Student: The target is a bacterial HEPN domain-containing protein, with this sequence: MKEFAATEWQRALRTLASGSQLVDTDPDSAASRAYYAAFHALTALFALRGQTFSKHSALRGALHRELIKTGQWSADIGRSYDFLIDMRETGDYGGLISVSQNDAGMALAKAESIIEAVKQYCPEFA

The starting binder is a nanobody, numbered sequentially along its chain: QVQLQESGGGLVQAGGSLRLSCAASGSSISSYTAGWYRQAPGKQREFVAISYLDGKIYAGSVKGRFTISRDNAKNTVYLQMNSLEPEDTAVYYCNVGDRYVNYWGQGTQVTVSA

Modelled complex:
């Protein structure tokens, strides 16, 4: 669990960095990477608590149930993760609707805020 | 409703510094994503820096030179611009918003002479 959590944490940081480089040139990919950066950071947090999830929706449920509804994290963090889910779906499909540079930038800033919340919550990642 | 007023633009020589301010009125902006964008003549508006809570993201061309910050007590967003280059010449716009709303300022001109 500790090795898995450490691996997921490093993946979160790397994914955020790569997404940040794409905001100007590929906002769809930047938004998708913002989601995965937050996903990996939360995966690392819950792994330190002995929890793993087979579905993305289960991780989202644990975030809201255990950290948001308990008041440990601001509701803004929960809304940020939900924003990232929506932007990831838009960016992954491409199609007739694409992610704007503004939305990609918002997604990355929100992902960074989630990563900072995990860092504060888990001294192991400081 | 939120209204935004930028200030602090002007003419500066390359290598110089400017600090842009964006004062918000109406409602608090502390829970919004806030950012700076710029538009050079003949180009599309582009991302410069964006802030949300403790999170901050910068365009690659300004990283290490520009710093976005907030003063929630003054309901104001700042952009500290150091080591300015002629390529930074643009109208700079403040933006705040979330999923449902998007507020823009009128813009402030920054001109960097060689």

Tutor: All structures and binding effects here are computed estimates, untested by experiment.

Student: Would you expect G55→D to destabilise the binder–target complex?

Tutor: Yes, the complex is likely destabilised, and severely. Binder G55, in CDR2, only grazes the target's A109, E112 and S113, and with aspartate there, no reliable binding pose emerges. The mutation may be crowding a tight space while bringing a negative charge close to E112.

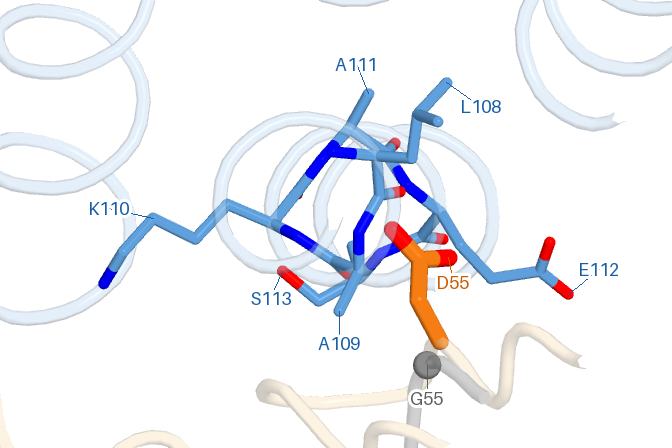
G55→D is laid onto the parent's pose near target A109, E112 and S113, with the old residue gray, the new one orange and the target blue. Each close-up shows one of several predicted models, with close polar atoms joined by dashes; only those that persist from model to model count as bonds in the text.

Student: How would I50→L change the interaction with the target?

Tutor: It is predicted to weaken it greatly. Binder I50, in CDR2, rests against target G105 and A109, whereas the leucine mutant has no convincing placement. Such small residues leave a helix surface exposed for close packing. Leucine is as hydrophobic as isoleucine but branches farther from the backbone, so shape probably matters here.

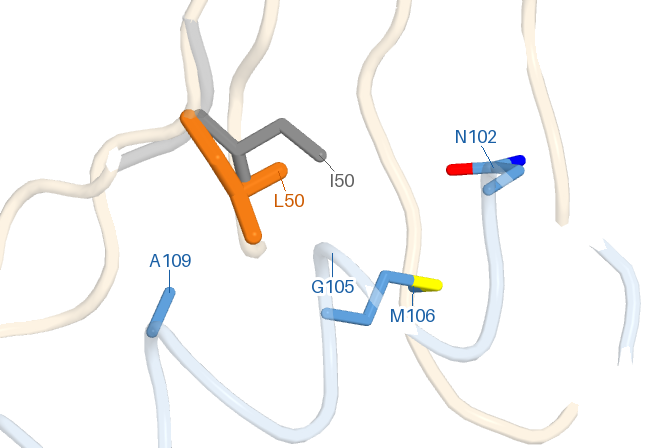
I50→L is overlaid on the parent's pose beside target G105, M106 and A109.

Student: Does G97→N make the binder stick better to the target?

Tutor: No, predicted binding is much worse. Binder G97, in CDR3, just brushes target M106, and the mutant cannot be docked with confidence. That faint contact explains little, though the loop may need glycine's flexibility or lack room for a side chain.

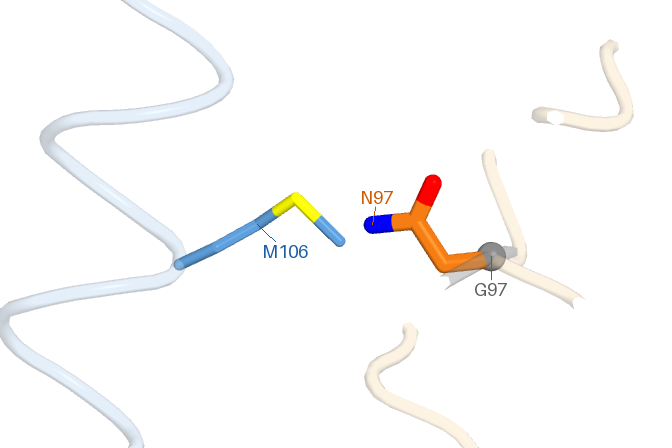
G97→N is shown on the parent's pose next to target M106.

Student: Is binding impaired by N102→T in the binder?

Tutor: Yes, badly impaired in the prediction. This CDR3 asparagine has only marginal contact with the target's own N102, yet threonine leaves the pose uncertain. A shorter, branched side chain may suit the spot poorly, but the contacts don't account for so large a loss.

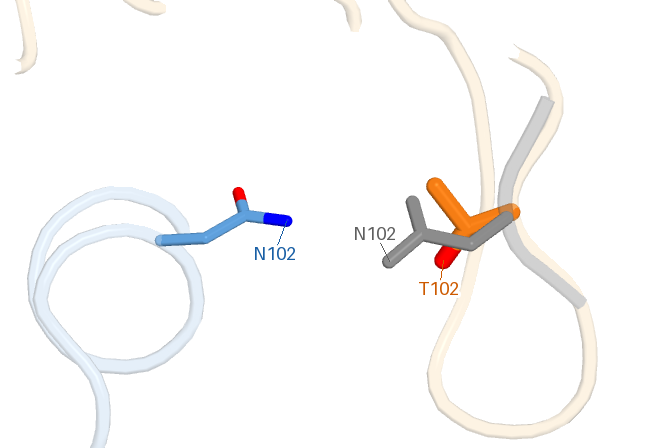
Binder N102→T is superimposed on the parent's pose near target N102.

Student: Claim: the D54→E mutant is a better binder than the parent sequence. Agree or disagree?

Tutor: Agree, it is predicted to bind better. Binder position 54, in CDR2, lies against target E116 both before and after. Glutamate's extra methylene might let the two negative charges sit farther apart, although the contacts show no clear cause. D54→E is carried forward into the parent sequence.

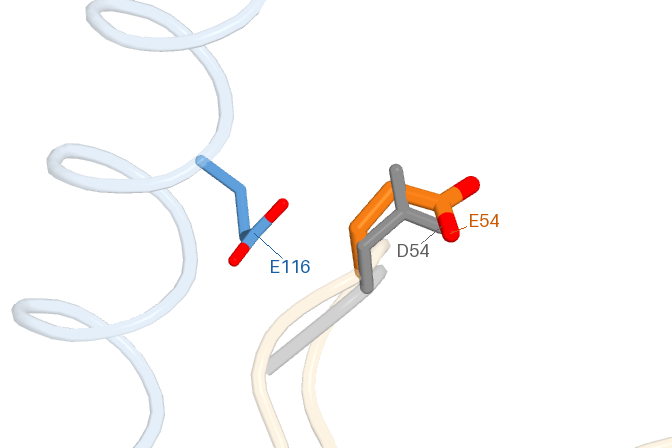
D54→E is shown beside target E116.

Student: Does S51→A weaken or strengthen the binder's grip on the target?

Tutor: It weakens the modelled grip sharply. Binder S51 makes only glancing contact with target A109, and the alanine mutant finds no dependable pose. The mutation removes just a hydroxyl, which perhaps helps hold CDR2 in shape; the target contact alone doesn't explain it.

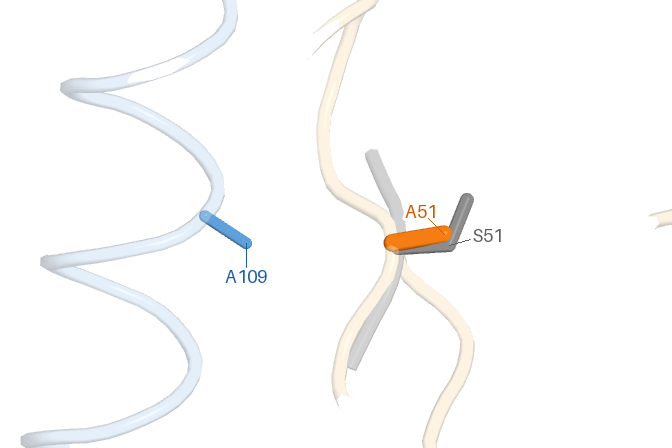
S51→A is laid onto the parent's pose near target A109.

Student: Would you expect Y52→D to destabilise the complex?

Tutor: Yes, a large destabilisation is likely. Binder Y52, in CDR2, lies across target A109 and K110, while the aspartate mutant has no well-defined pose. An aromatic ring can cover both a methyl group and the hydrocarbon stem of a lysine. Aspartate presumably loses that packing, and its charge, though opposite to K110's, does not appear to compensate.

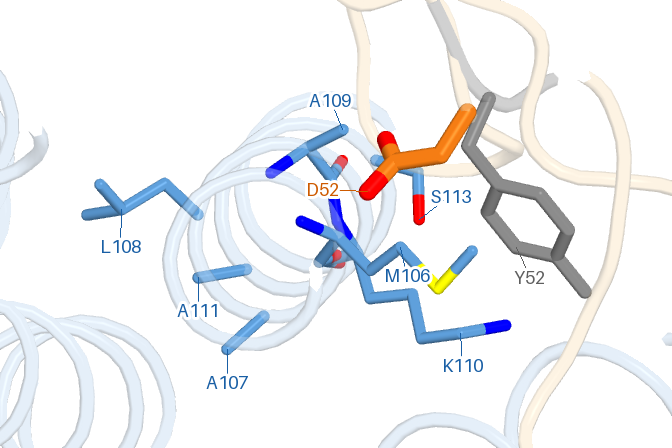
Y52→D is overlaid on the parent's pose around target A109, K110 and S113.

Student: How would I57→E change the interaction?

Tutor: It would weaken it considerably, by prediction. Binder I57, in CDR2, nestles against target L108 and E112, and with glutamate the complex cannot be modelled reliably. A carboxylate is a poor partner for leucine and repels another glutamate, so both neighbours plausibly count against it.

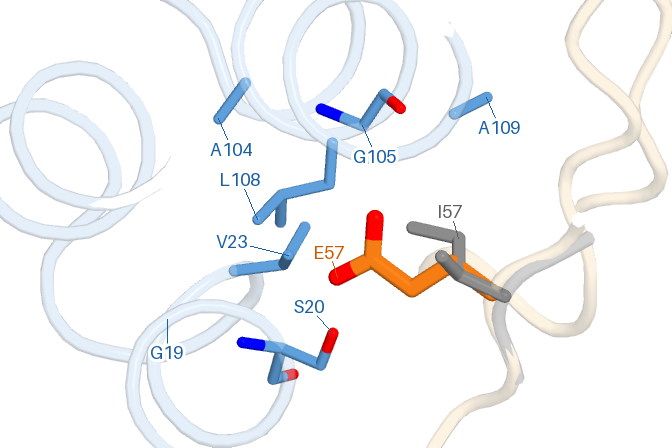
I57→E is shown on the parent's pose near target S20, V23, L108 and A109.

Student: Does Y52→L help the binder stick to the target?

Tutor: No, it makes computed binding far worse. The parent's tyrosine covers target A109 and K110, but leucine, like aspartate, yields no trustworthy pose. Hydrophobicity alone therefore seems insufficient, and the ring's flat shape, reach or hydroxyl may be needed.

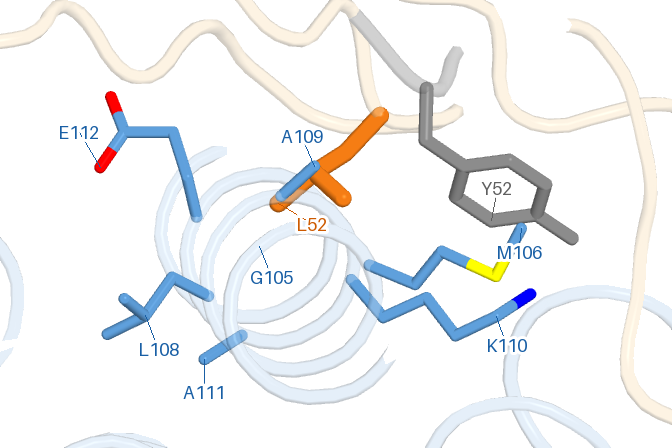
Y52→L is superimposed on the parent's pose by target M106, A109 and K110.

Student: Is binding impaired by G55→Y?

Tutor: Yes, it is predicted to be heavily impaired. Glycine's light contact with target A109, E112 and S113 gives way to an unresolved pose. Tyrosine is uncharged, so repulsion cannot explain both this and the aspartate result. Limited room next to the target helix could.

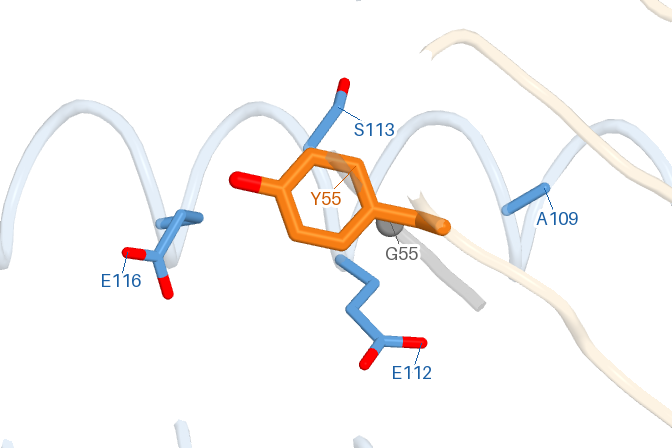
G55→Y is shown with target A109, E112, S113 and E116.

Student: Claim: the G55→A mutant binds better than the parent sequence. Agree or disagree?

Tutor: Agree, the predicted binding is far better. Where glycine merely skimmed the helix, alanine settles against target E112 and S113. Elsewhere, binder Y52 gains contact with target S113, and framework R45 forms hydrogen bonds to target Q101, including one through backbone, while binder Y37 loses its hydrogen bond to target N102. A methyl group seems to fill a gap too small for aspartate or tyrosine. G55→A joins D54→E in the parent sequence.

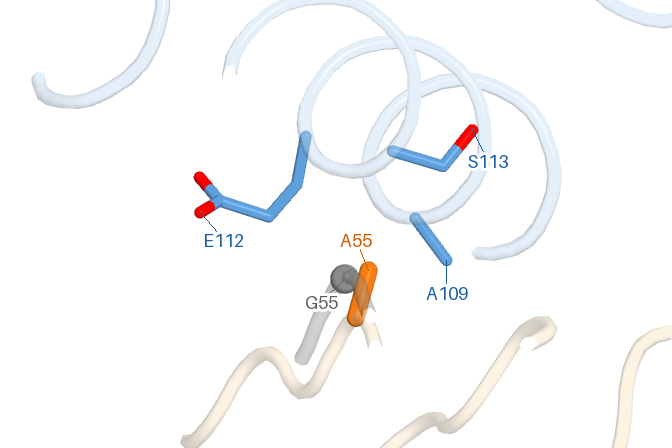
G55→A is shown next to target A109, E112 and S113.

Student: Does the binder's N102→R weaken or strengthen its grip?

Tutor: The predicted grip is much weaker. In the current parent, binder N102 hydrogen-bonds to target N102; arginine only leans against it. Binder Y37 and N95 gain hydrogen bonds to that target residue, and F47 meets target Q101, but R45 loses a hydrogen bond to Q101. Together with the threonine result, this suggests that asparagine's particular length and amide suit the position.

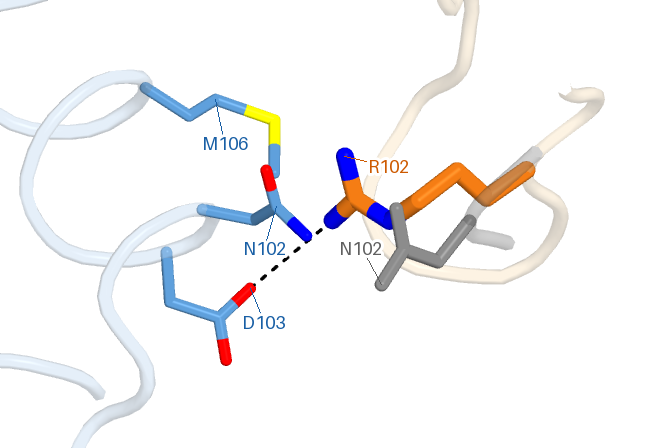
Binder N102→R is shown near target N102, D103 and M106.

Student: Would you expect T33→S to destabilise the complex?

Tutor: No, the complex is likely stabilised. Binder position 33, in CDR1, sits against target M106 with either side chain, and with serine, binder I50 reaches M106 too. Removing threonine's methyl may let the methionine settle between them. T33→S is kept in the parent sequence.

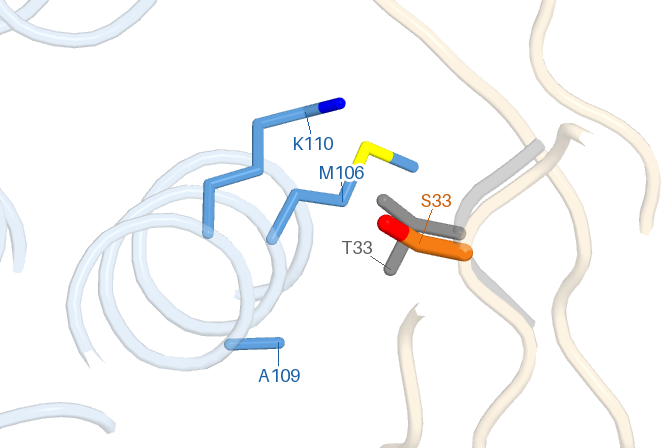
T33→S is shown with target M106, A109 and K110.

Student: How would I50→Y change the interaction?

Tutor: It is expected to weaken it substantially. Binder I50 now touches target G105, M106 and A109, and tyrosine keeps only G105 and M106. Binder Y52 also loses its hydrogen bond to target S80 and its contact with S113, although Y37 gains a hydrogen bond to the backbone of target Q101. The ring probably shifts CDR2 out of place. As with leucine, isoleucine's shape appears hard to replace.

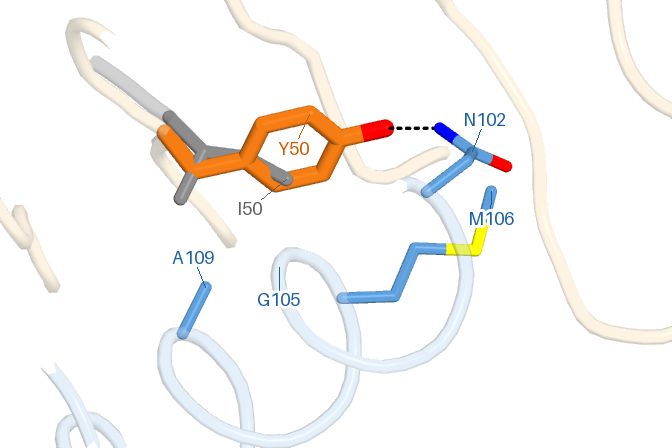
I50→Y is shown beside target G105, M106 and A109.

Student: Does K56→E make the binder stick better?

Tutor: No, modelled binding becomes much worse. Binder position 56, in CDR2, scarcely contacts target E112 in either form, and binder I57 even gains contact with target A109. Charge is the likelier explanation: it acts at a distance, and the mutation turns an attraction to E112 into a repulsion.

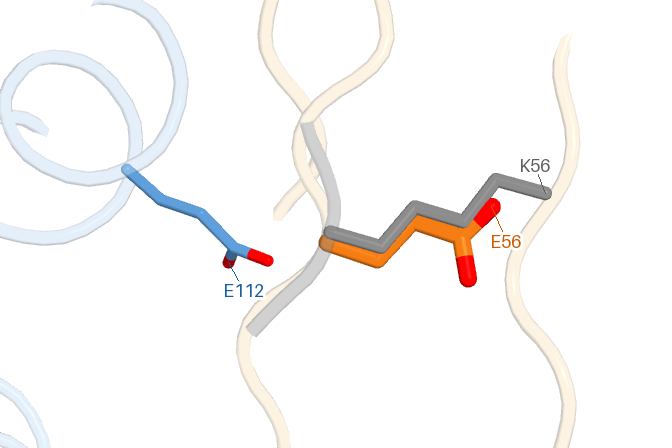
K56→E is shown near target E112.

Student: Is binding impaired by N95→Q?

Tutor: No, it is predicted to stay about the same. Binder N95, in CDR3, lightly touches target N102 and M106, while the longer glutamine lies more fully against N102. The amide chemistry is retained, and the closer contact brings no evident benefit, so the parent keeps N95.

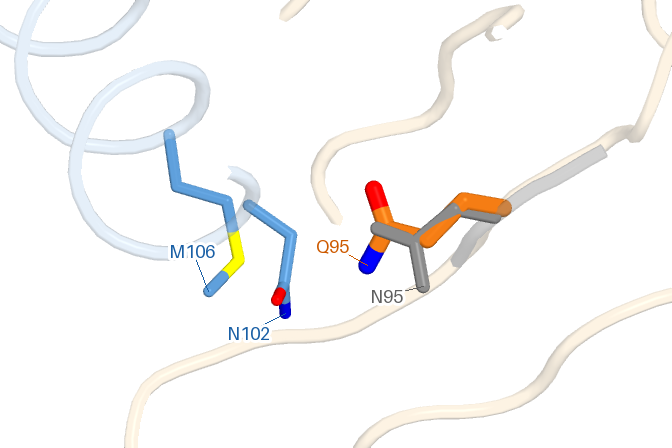
N95→Q is shown with target N102 and M106.

Student: Claim: the L53→F mutant is a better binder than the parent sequence. Agree or disagree?

Tutor: Disagree; the two are about equal in the prediction. Binder L53, in CDR2, only grazes target D76, whereas phenylalanine rests against it. A nonpolar ring offers a carboxylate little, which may be why the added contact earns nothing. L53 stays.

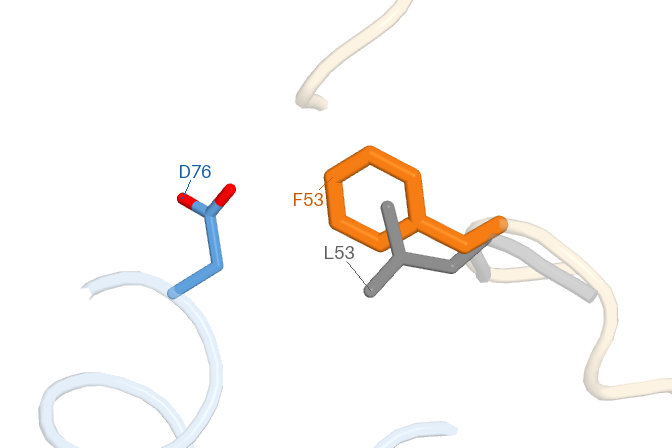
L53→F is shown beside target D76.

Student: Does Y52→Q weaken or strengthen the grip on the target?

Tutor: It weakens the predicted grip drastically. In this parent, binder Y52 hydrogen-bonds to target S80 and spreads over A109, K110 and S113. Glutamine can form hydrogen bonds too, yet gives no credible pose. With aspartate and leucine also faring poorly, the site seems to favor a broad ring with a polar tip.

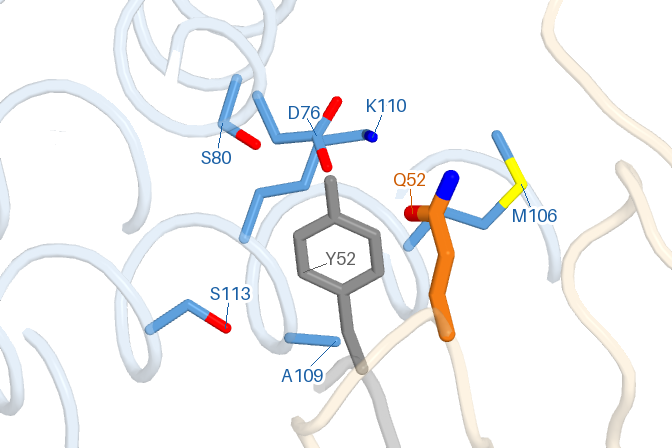
Y52→Q is laid onto the parent's pose among target S80, A109, K110 and S113.

Student: Which design comes out best overall?

Tutor: The one carrying T33→S, D54→E and G55→A. It has a confidently modelled interface and is predicted to bind far better than the starting nanobody. Its sequence is: QVQLQESGGGLVQAGGSLRLSCAASGSSISSYSAGWYRQAPGKQREFVAISYLEAKIYAGSVKGRFTISRDNAKNTVYLQMNSLEPEDTAVYYCNVGDRYVNYWGQGTQVTVSA

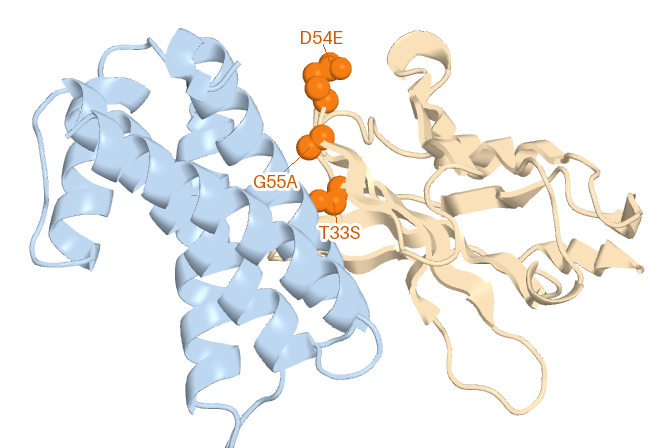
The whole final complex is shown with the target pale blue, the binder pale orange and the side chains that differ from the start as orange spheres.

Student: What does this target want from a binder?

Tutor: The predictions favor a close fit along the target helix from Q101 to S113, largely through CDR2. They favor isoleucine at binder position 50 over target G105, M106 and A109, and tyrosine at 52, covering A109, K110 and S113 while hydrogen-bonding to S80. Binder I57 supplies hydrophobic packing against target L16 and L108. Small side chains do best at two spots: alanine at 55 against target E112 and S113, and serine at 33 against M106. Glutamate is preferred to aspartate at 54, for reasons that remain unclear.

Polar contacts surround this core. Binder N102 hydrogen-bonds to target N102, which framework Y37 and W104 also touch, and binder R45 hydrogen-bonds to target Q101. Binder D98 and R99 form salt bridges with target K110 and D86 respectively, and binder F47 meets target V23 and D24. Of these binder residues, only N102 is varied here, and asparagine is favored.

The predictions argue against acidic side chains at binder positions 55 to 57, near target E112, as well as bulk at 55 and replacing I50 or Y52. They also favor keeping S51 and G97, however little these touch the target. Larger side chains at 53 and 95 appear tolerated, but bring no predicted gain.